# Mutations in a minibinder against an actinomycete cupin protein

The starting design was a 64-residue, three-helix minibinder set against a cupin domain-containing protein from Actinomycetes. All structures and binding outcomes here are predictions, with no measured affinities behind them.

Target: MVEKKAVVGSASALAEFRADSFCPKVLSATDLTKVMLVGMEDGQEIPLHTPGVELALAILEGAGEVWVGDGPHAVAAGDVVVIPAGTTRGVRARGGRLVFMNVVSPPPTAADHEVERRPWPVAGESSVS

Starting design: MEKPKNDKDFIRFLFKVIEEFEKSGKNDGKELMDLLYSYYKEYKKLNGLPPDKEEAIEYFTILI

Helix 1 lay against target P108 to E114 and reached target V26, A29 and K34. Helix 2 met target E16, R18 and P24. Helix 3 and the C-terminal residue covered a surface that included target F22, I46, P47 and H49. Each design was made from, and compared with, the best design so far.

Design 1. G25L replaced a loop glycine that only grazed target V2. All told, the variant was predicted to bind no differently. Leucine packed against V2, but this peripheral contact apparently added little, and the mutation was dropped.

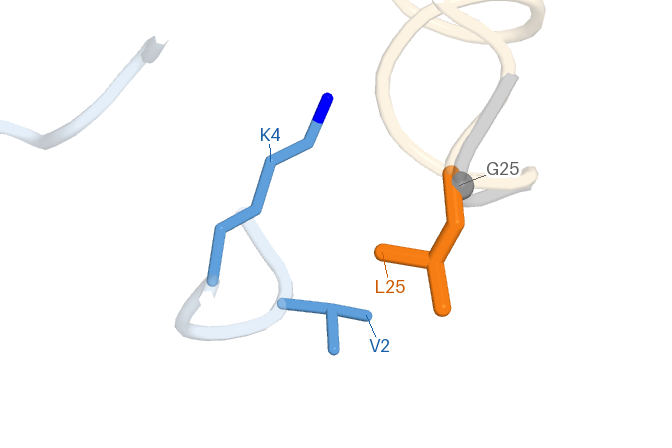
G25L beside target V2 and K4, with the old side chain gray, the new one orange and target residues blue. Each close-up shows one of several predicted models, with close polar atoms joined by dashes; some don't hold up in repeat predictions, and the text doesn't count them.

Design 2. E22Q changed a helix 1 glutamate that rested on target V26 and A29 and formed a salt bridge with target K34. Predicted binding went down. Of those contacts, glutamine kept only V26, suggesting that the negative charge helped anchor this helix.

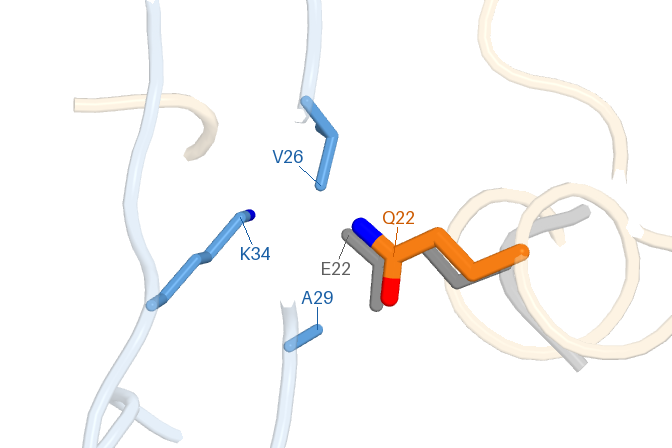
E22Q with target V26, A29 and K34.

Design 3. M33D+I57E altered a helix 2 methionine lying on target R18 and P24 and a helix 3 isoleucine lying on target S21, F22 and P47. The computed effect was strongly unfavorable, and no reliable binding pose emerged. Burying carboxylates against largely nonpolar surfaces was probably costly, although neither mutation was tested alone.

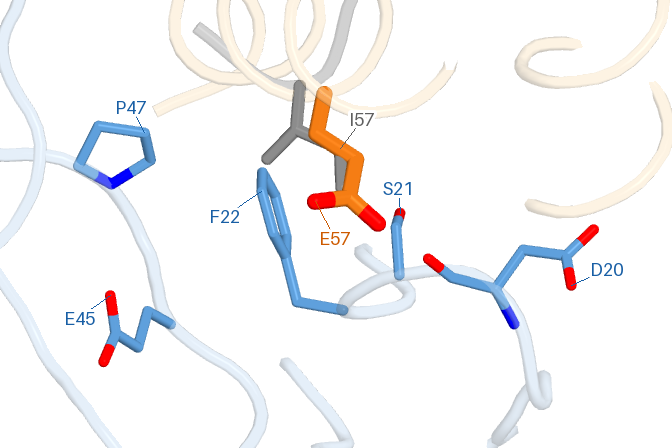
I57E with target D20, S21, F22, E45 and P47.

Design 4. I57H+I64L changed the same isoleucine and the C-terminal one, which touched target F22, I46 and H49. With this pair, the binder likely ranked above the starting design, and both mutations were carried forward. H57 kept the packing and added a hydrogen bond to the target D20 backbone, as did binder Y37. L64 traded target H49 for N102. The added hydrogen bonds may have helped, but the two mutations' contributions could not be separated.

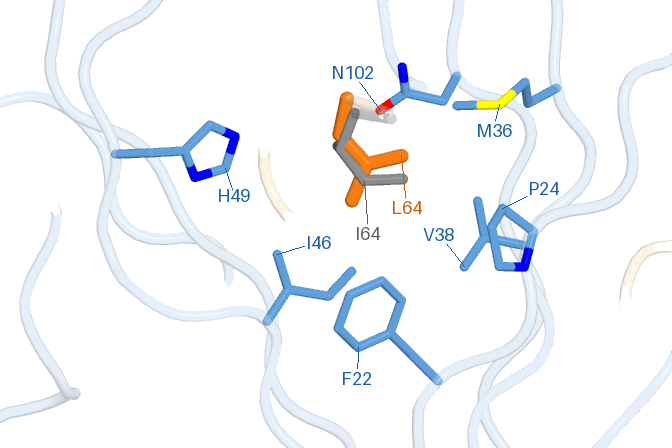
I64L with target F22, I46, H49 and N102.

Design 5. H57N replaced the histidine that bonded to target D20 and packed on S21, F22 and P47. Overall, the variant was predicted to bind more weakly. Asparagine kept only F22 and P47, and binder Y37 lost its hold on target D20 and S21. A small polar side chain probably filled this site poorly.

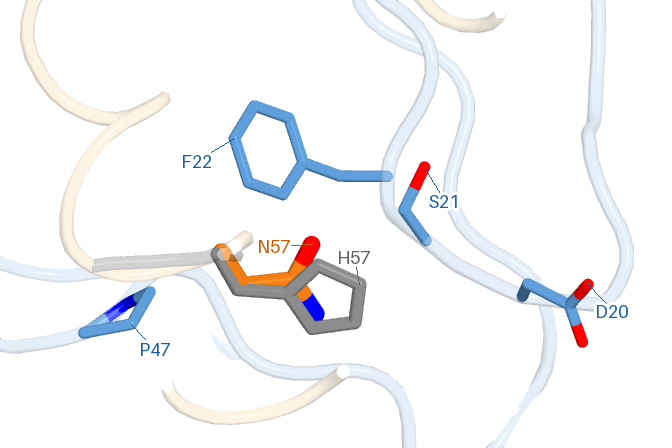
H57N with target D20, S21, F22 and P47.

Design 6. D28P changed a loop aspartate that sat near the like charge of target E16. Modelled binding fell. Proline packed on target V26 and made a backbone hydrogen bond with it, but binder G29 lost its hydrogen bond to target E16, and K30 its bond to target R18. The rigid residue may have displaced the start of helix 2, outweighing any relief from repulsion.

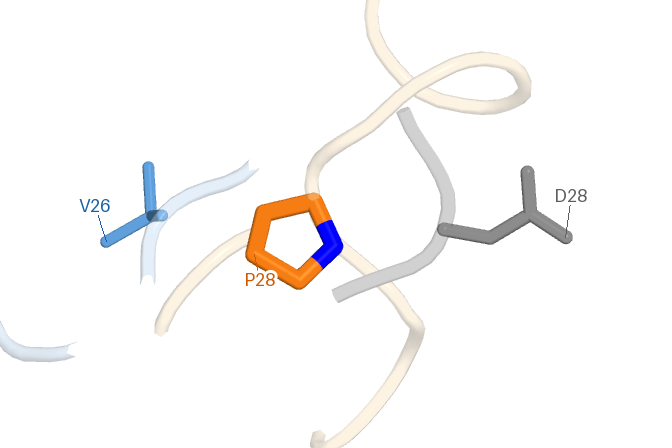
D28P with target V26, the old binder superimposed on the new pose.

Design 7. L64F replaced the terminal leucine, which contacted target F22, I46 and N102. The predicted effect was favorable, and F64 was carried forward. The ring retained F22 and I46 and reached target M36, V38 and H49, probably filling this hydrophobic pocket more completely.

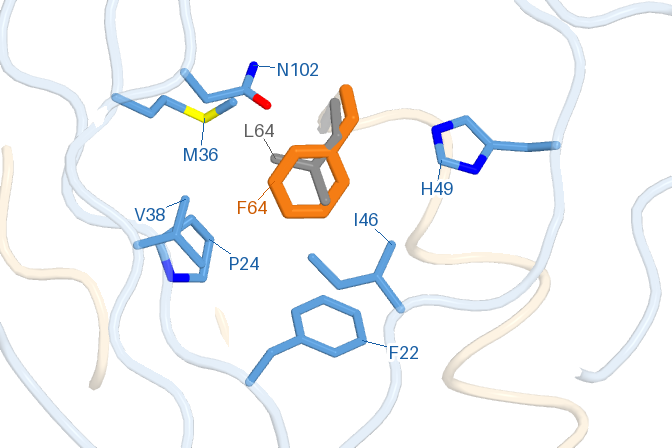
L64F with target F22, M36, V38, I46, H49 and N102.

Design 8. E58L changed a helix 3 glutamate lying against target P47, R117 and R118. With it, the binder was expected to outrank the best design so far, and L58 was kept. Leucine held those contacts, added target P119 and made a backbone hydrogen bond to R117. The glutamate had formed no salt bridge with either arginine, so the site seemed to reward packing on prolines and arginine stems more than charge.

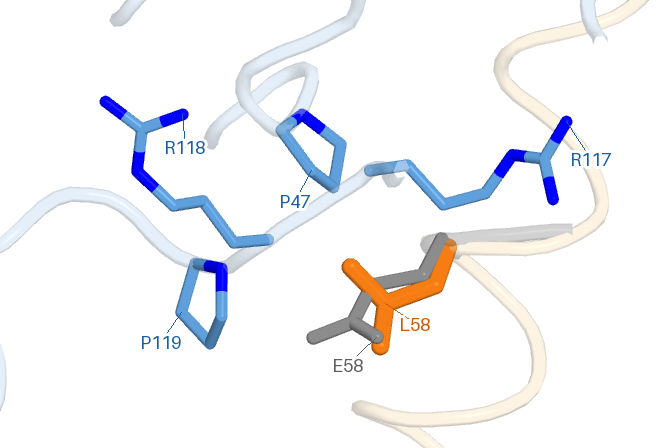
E58L with target P47, R117, R118 and P119.

Design 9. T61A replaced a helix 3 threonine that packed on target P47 and H49 and hydrogen-bonded to R117. On balance, predicted binding was unchanged. Alanine still touched all three residues, suggesting that the hydroxyl was dispensable. T61 was retained.

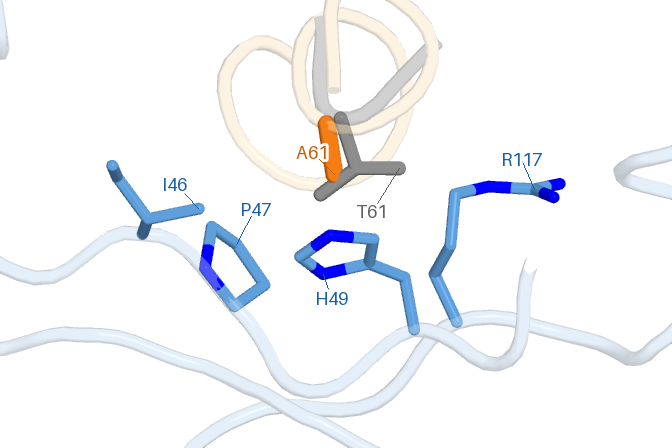
T61A with target P47, H49 and R117.

Design 10. I18F changed a helix 1 isoleucine in marginal contact with target K34. Computed binding stayed level, and the mutation was not kept. Phenylalanine packed on target V26, A29, K34 and M36, but binder F64 lost M36, and binder E22 moved its salt bridge from target K34 to K4. Gains and losses may have cancelled.

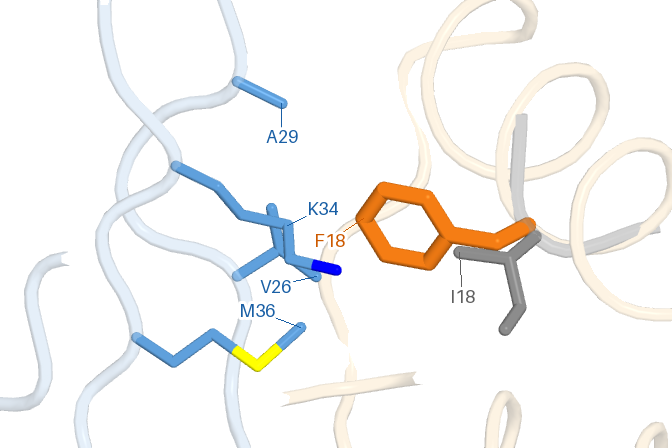
I18F with target V26, A29, K34 and M36.

Design 11. H57L again replaced the histidine spanning target D20, S21, F22 and P47. It had no clear predicted effect, and H57 stayed. Leucine made the same two packing contacts as asparagine, with F22 and P47, yet was tolerated. Its nonpolar bulk presumably made up for the missing hydrogen bond.

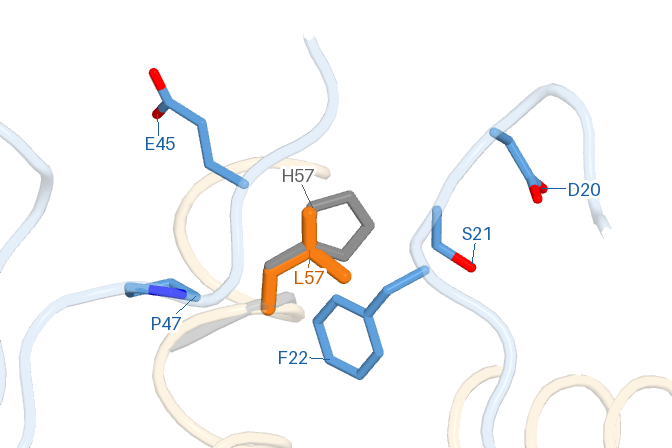
H57L with target D20, S21, F22 and P47.

Design 12. F60L changed a helix 3 phenylalanine that packed on target F22. With it, the binder likely ranked below the best design so far. Leucine still touched F22, so the contacts offered no clear explanation. The ring may have fitted F22 better or supported the binder's own core.

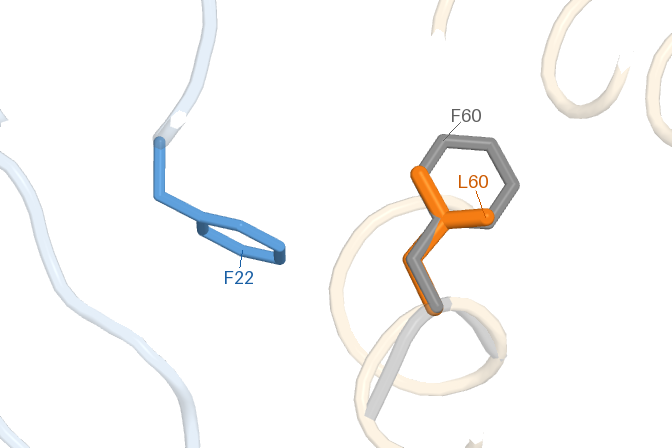
F60L with target F22.

Design 13. F64I restored the original residue in place of the ring contacting target F22, M36, V38, I46 and H49. In sum, the variant was predicted to bind more weakly. Isoleucine missed M36 and V38, and binder M33 and H57 lost contact with target F22. As with leucine, the smaller side chain appeared to underfill the pocket.

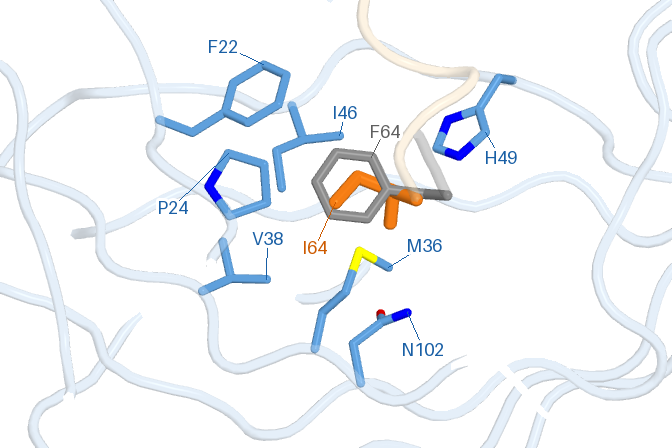
F64I with target F22, M36, V38, I46 and H49.

Design 14. F15Y+E22A altered a helix 1 phenylalanine lying on target T109, A110 and H113, along with the glutamate that bridged to target K34 and touched V26 and A29. Predicted binding declined. Tyrosine exchanged H113 for target P108, while alanine lost the salt bridge and most of its packing. The E22Q result made the glutamate's removal a plausible cause, but the tyrosine's share was unresolved.

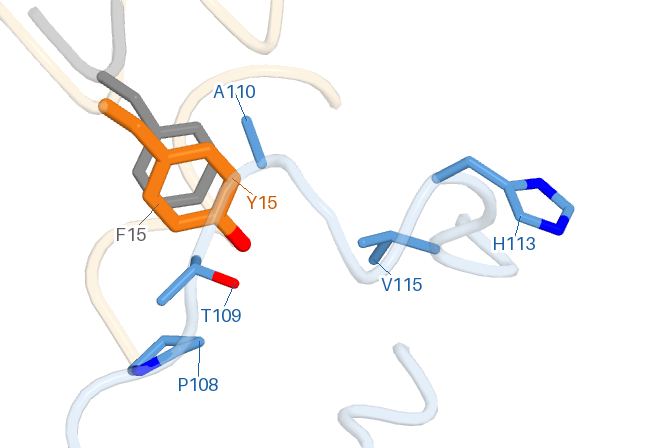
F15Y with target P108, T109, A110 and H113.

Design 15. E54P+H57K changed a helix 3 glutamate that brushed target P119 and the histidine on target D20, S21, F22 and P47. The modelled effect was unfavorable. Lysine reproduced the histidine's contacts, and P54 made no stable ones. Proline may have disturbed the helix, or lysine's charge may have been poorly accommodated; the contacts did not settle this.

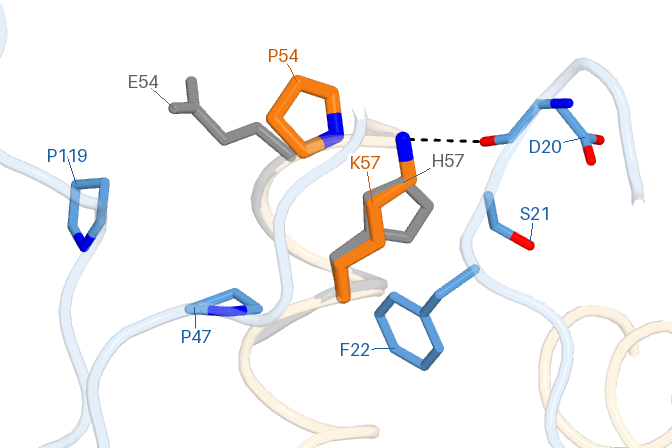
E54P+H57K with target D20, S21, F22, P47 and P119.

Design 16. D28S replaced the loop aspartate near target E16. With it, the binder was predicted to rank above the best design so far, and S28 was carried forward. Serine hydrogen-bonded to E16, and binder N27 gained packing and a backbone hydrogen bond with target V26. Unlike proline, serine removed the like charge while preserving the bonds at the start of helix 2, which probably explained the difference.

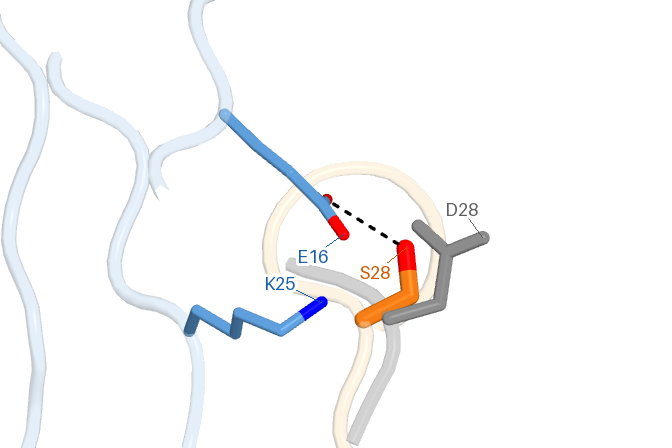
D28S with target E16 and K25.

Design 17. M1L changed the N-terminal methionine, which had no persistent contact with the target. All told, the variant was predicted to bind more weakly. Leucine made no contact either, and the interface did not account for the result.

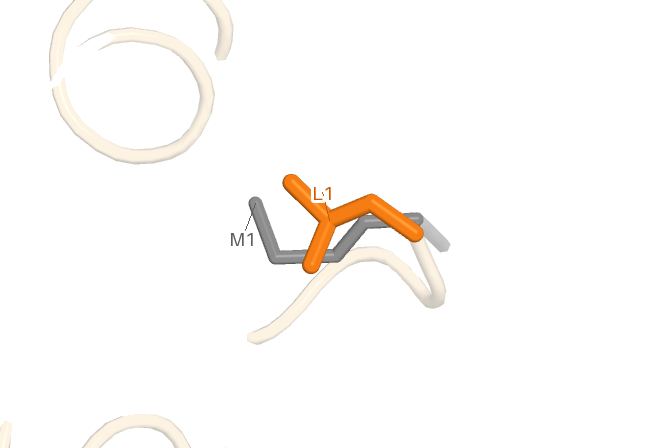
M1L, with no target residue close enough to be drawn.

Design 18. Y37F+K53Q altered a helix 2 tyrosine that bonded to the target D20 backbone and touched S21, and a helix 3 lysine resting on D20. Expected binding held steady, and the pair was not kept. F37 packed on target R18, D20 and S21, while Q53 bonded to the D20 backbone, possibly standing in for the lost hydroxyl.

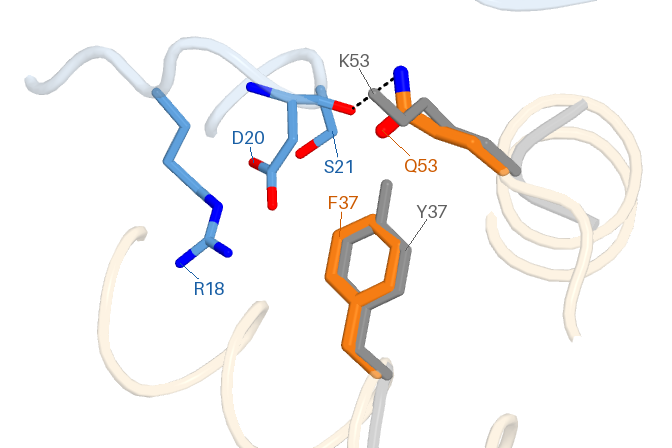
Y37F+K53Q with target R18, D20 and S21.

The best design overall was design 16, which carried D28S+I57H+E58L+I64F relative to the start. It was predicted to bind far better than the starting design, with a confidently modelled interface.

Final design: MEKPKNDKDFIRFLFKVIEEFEKSGKNSGKELMDLLYSYYKEYKKLNGLPPDKEEAHLYFTILF

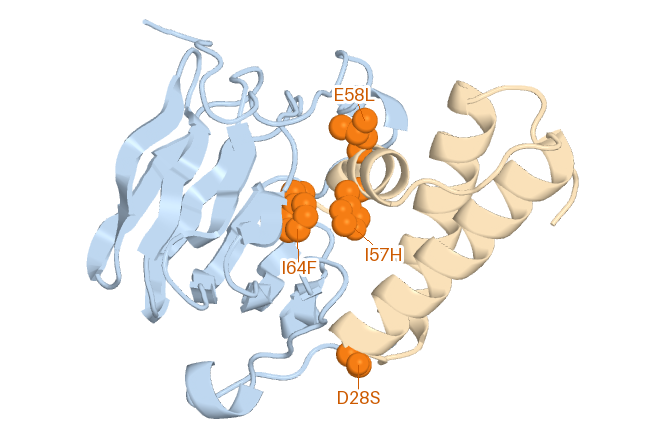
The final complex, with the target pale blue, the binder pale orange and side chains that differ from the start as orange spheres.

The predictions favored a binder anchored by nonpolar packing around target F22 and P47. Binder position 64 did best with phenylalanine, which reached target M36 and V38, and position 60 also preferred phenylalanine to leucine. Position 58 favored leucine over glutamate despite the neighboring target arginines. Position 57 accepted histidine or leucine, and position 61 threonine or alanine. On the polar side, the predictions favored serine at binder 28, facing target E16, and glutamate at binder 22, near target K34. Binder F15 and M33 supplied further packing, though neither was varied alone.

Features to avoid, by the same predictions, were aspartate or proline at binder 28, asparagine at 57, loss of the charge at 22, smaller aliphatic residues at 60 or 64, and acidic residues at 33 and 57 together. Extra hydrophobic bulk at 18 or 25 added contacts without improving predicted binding.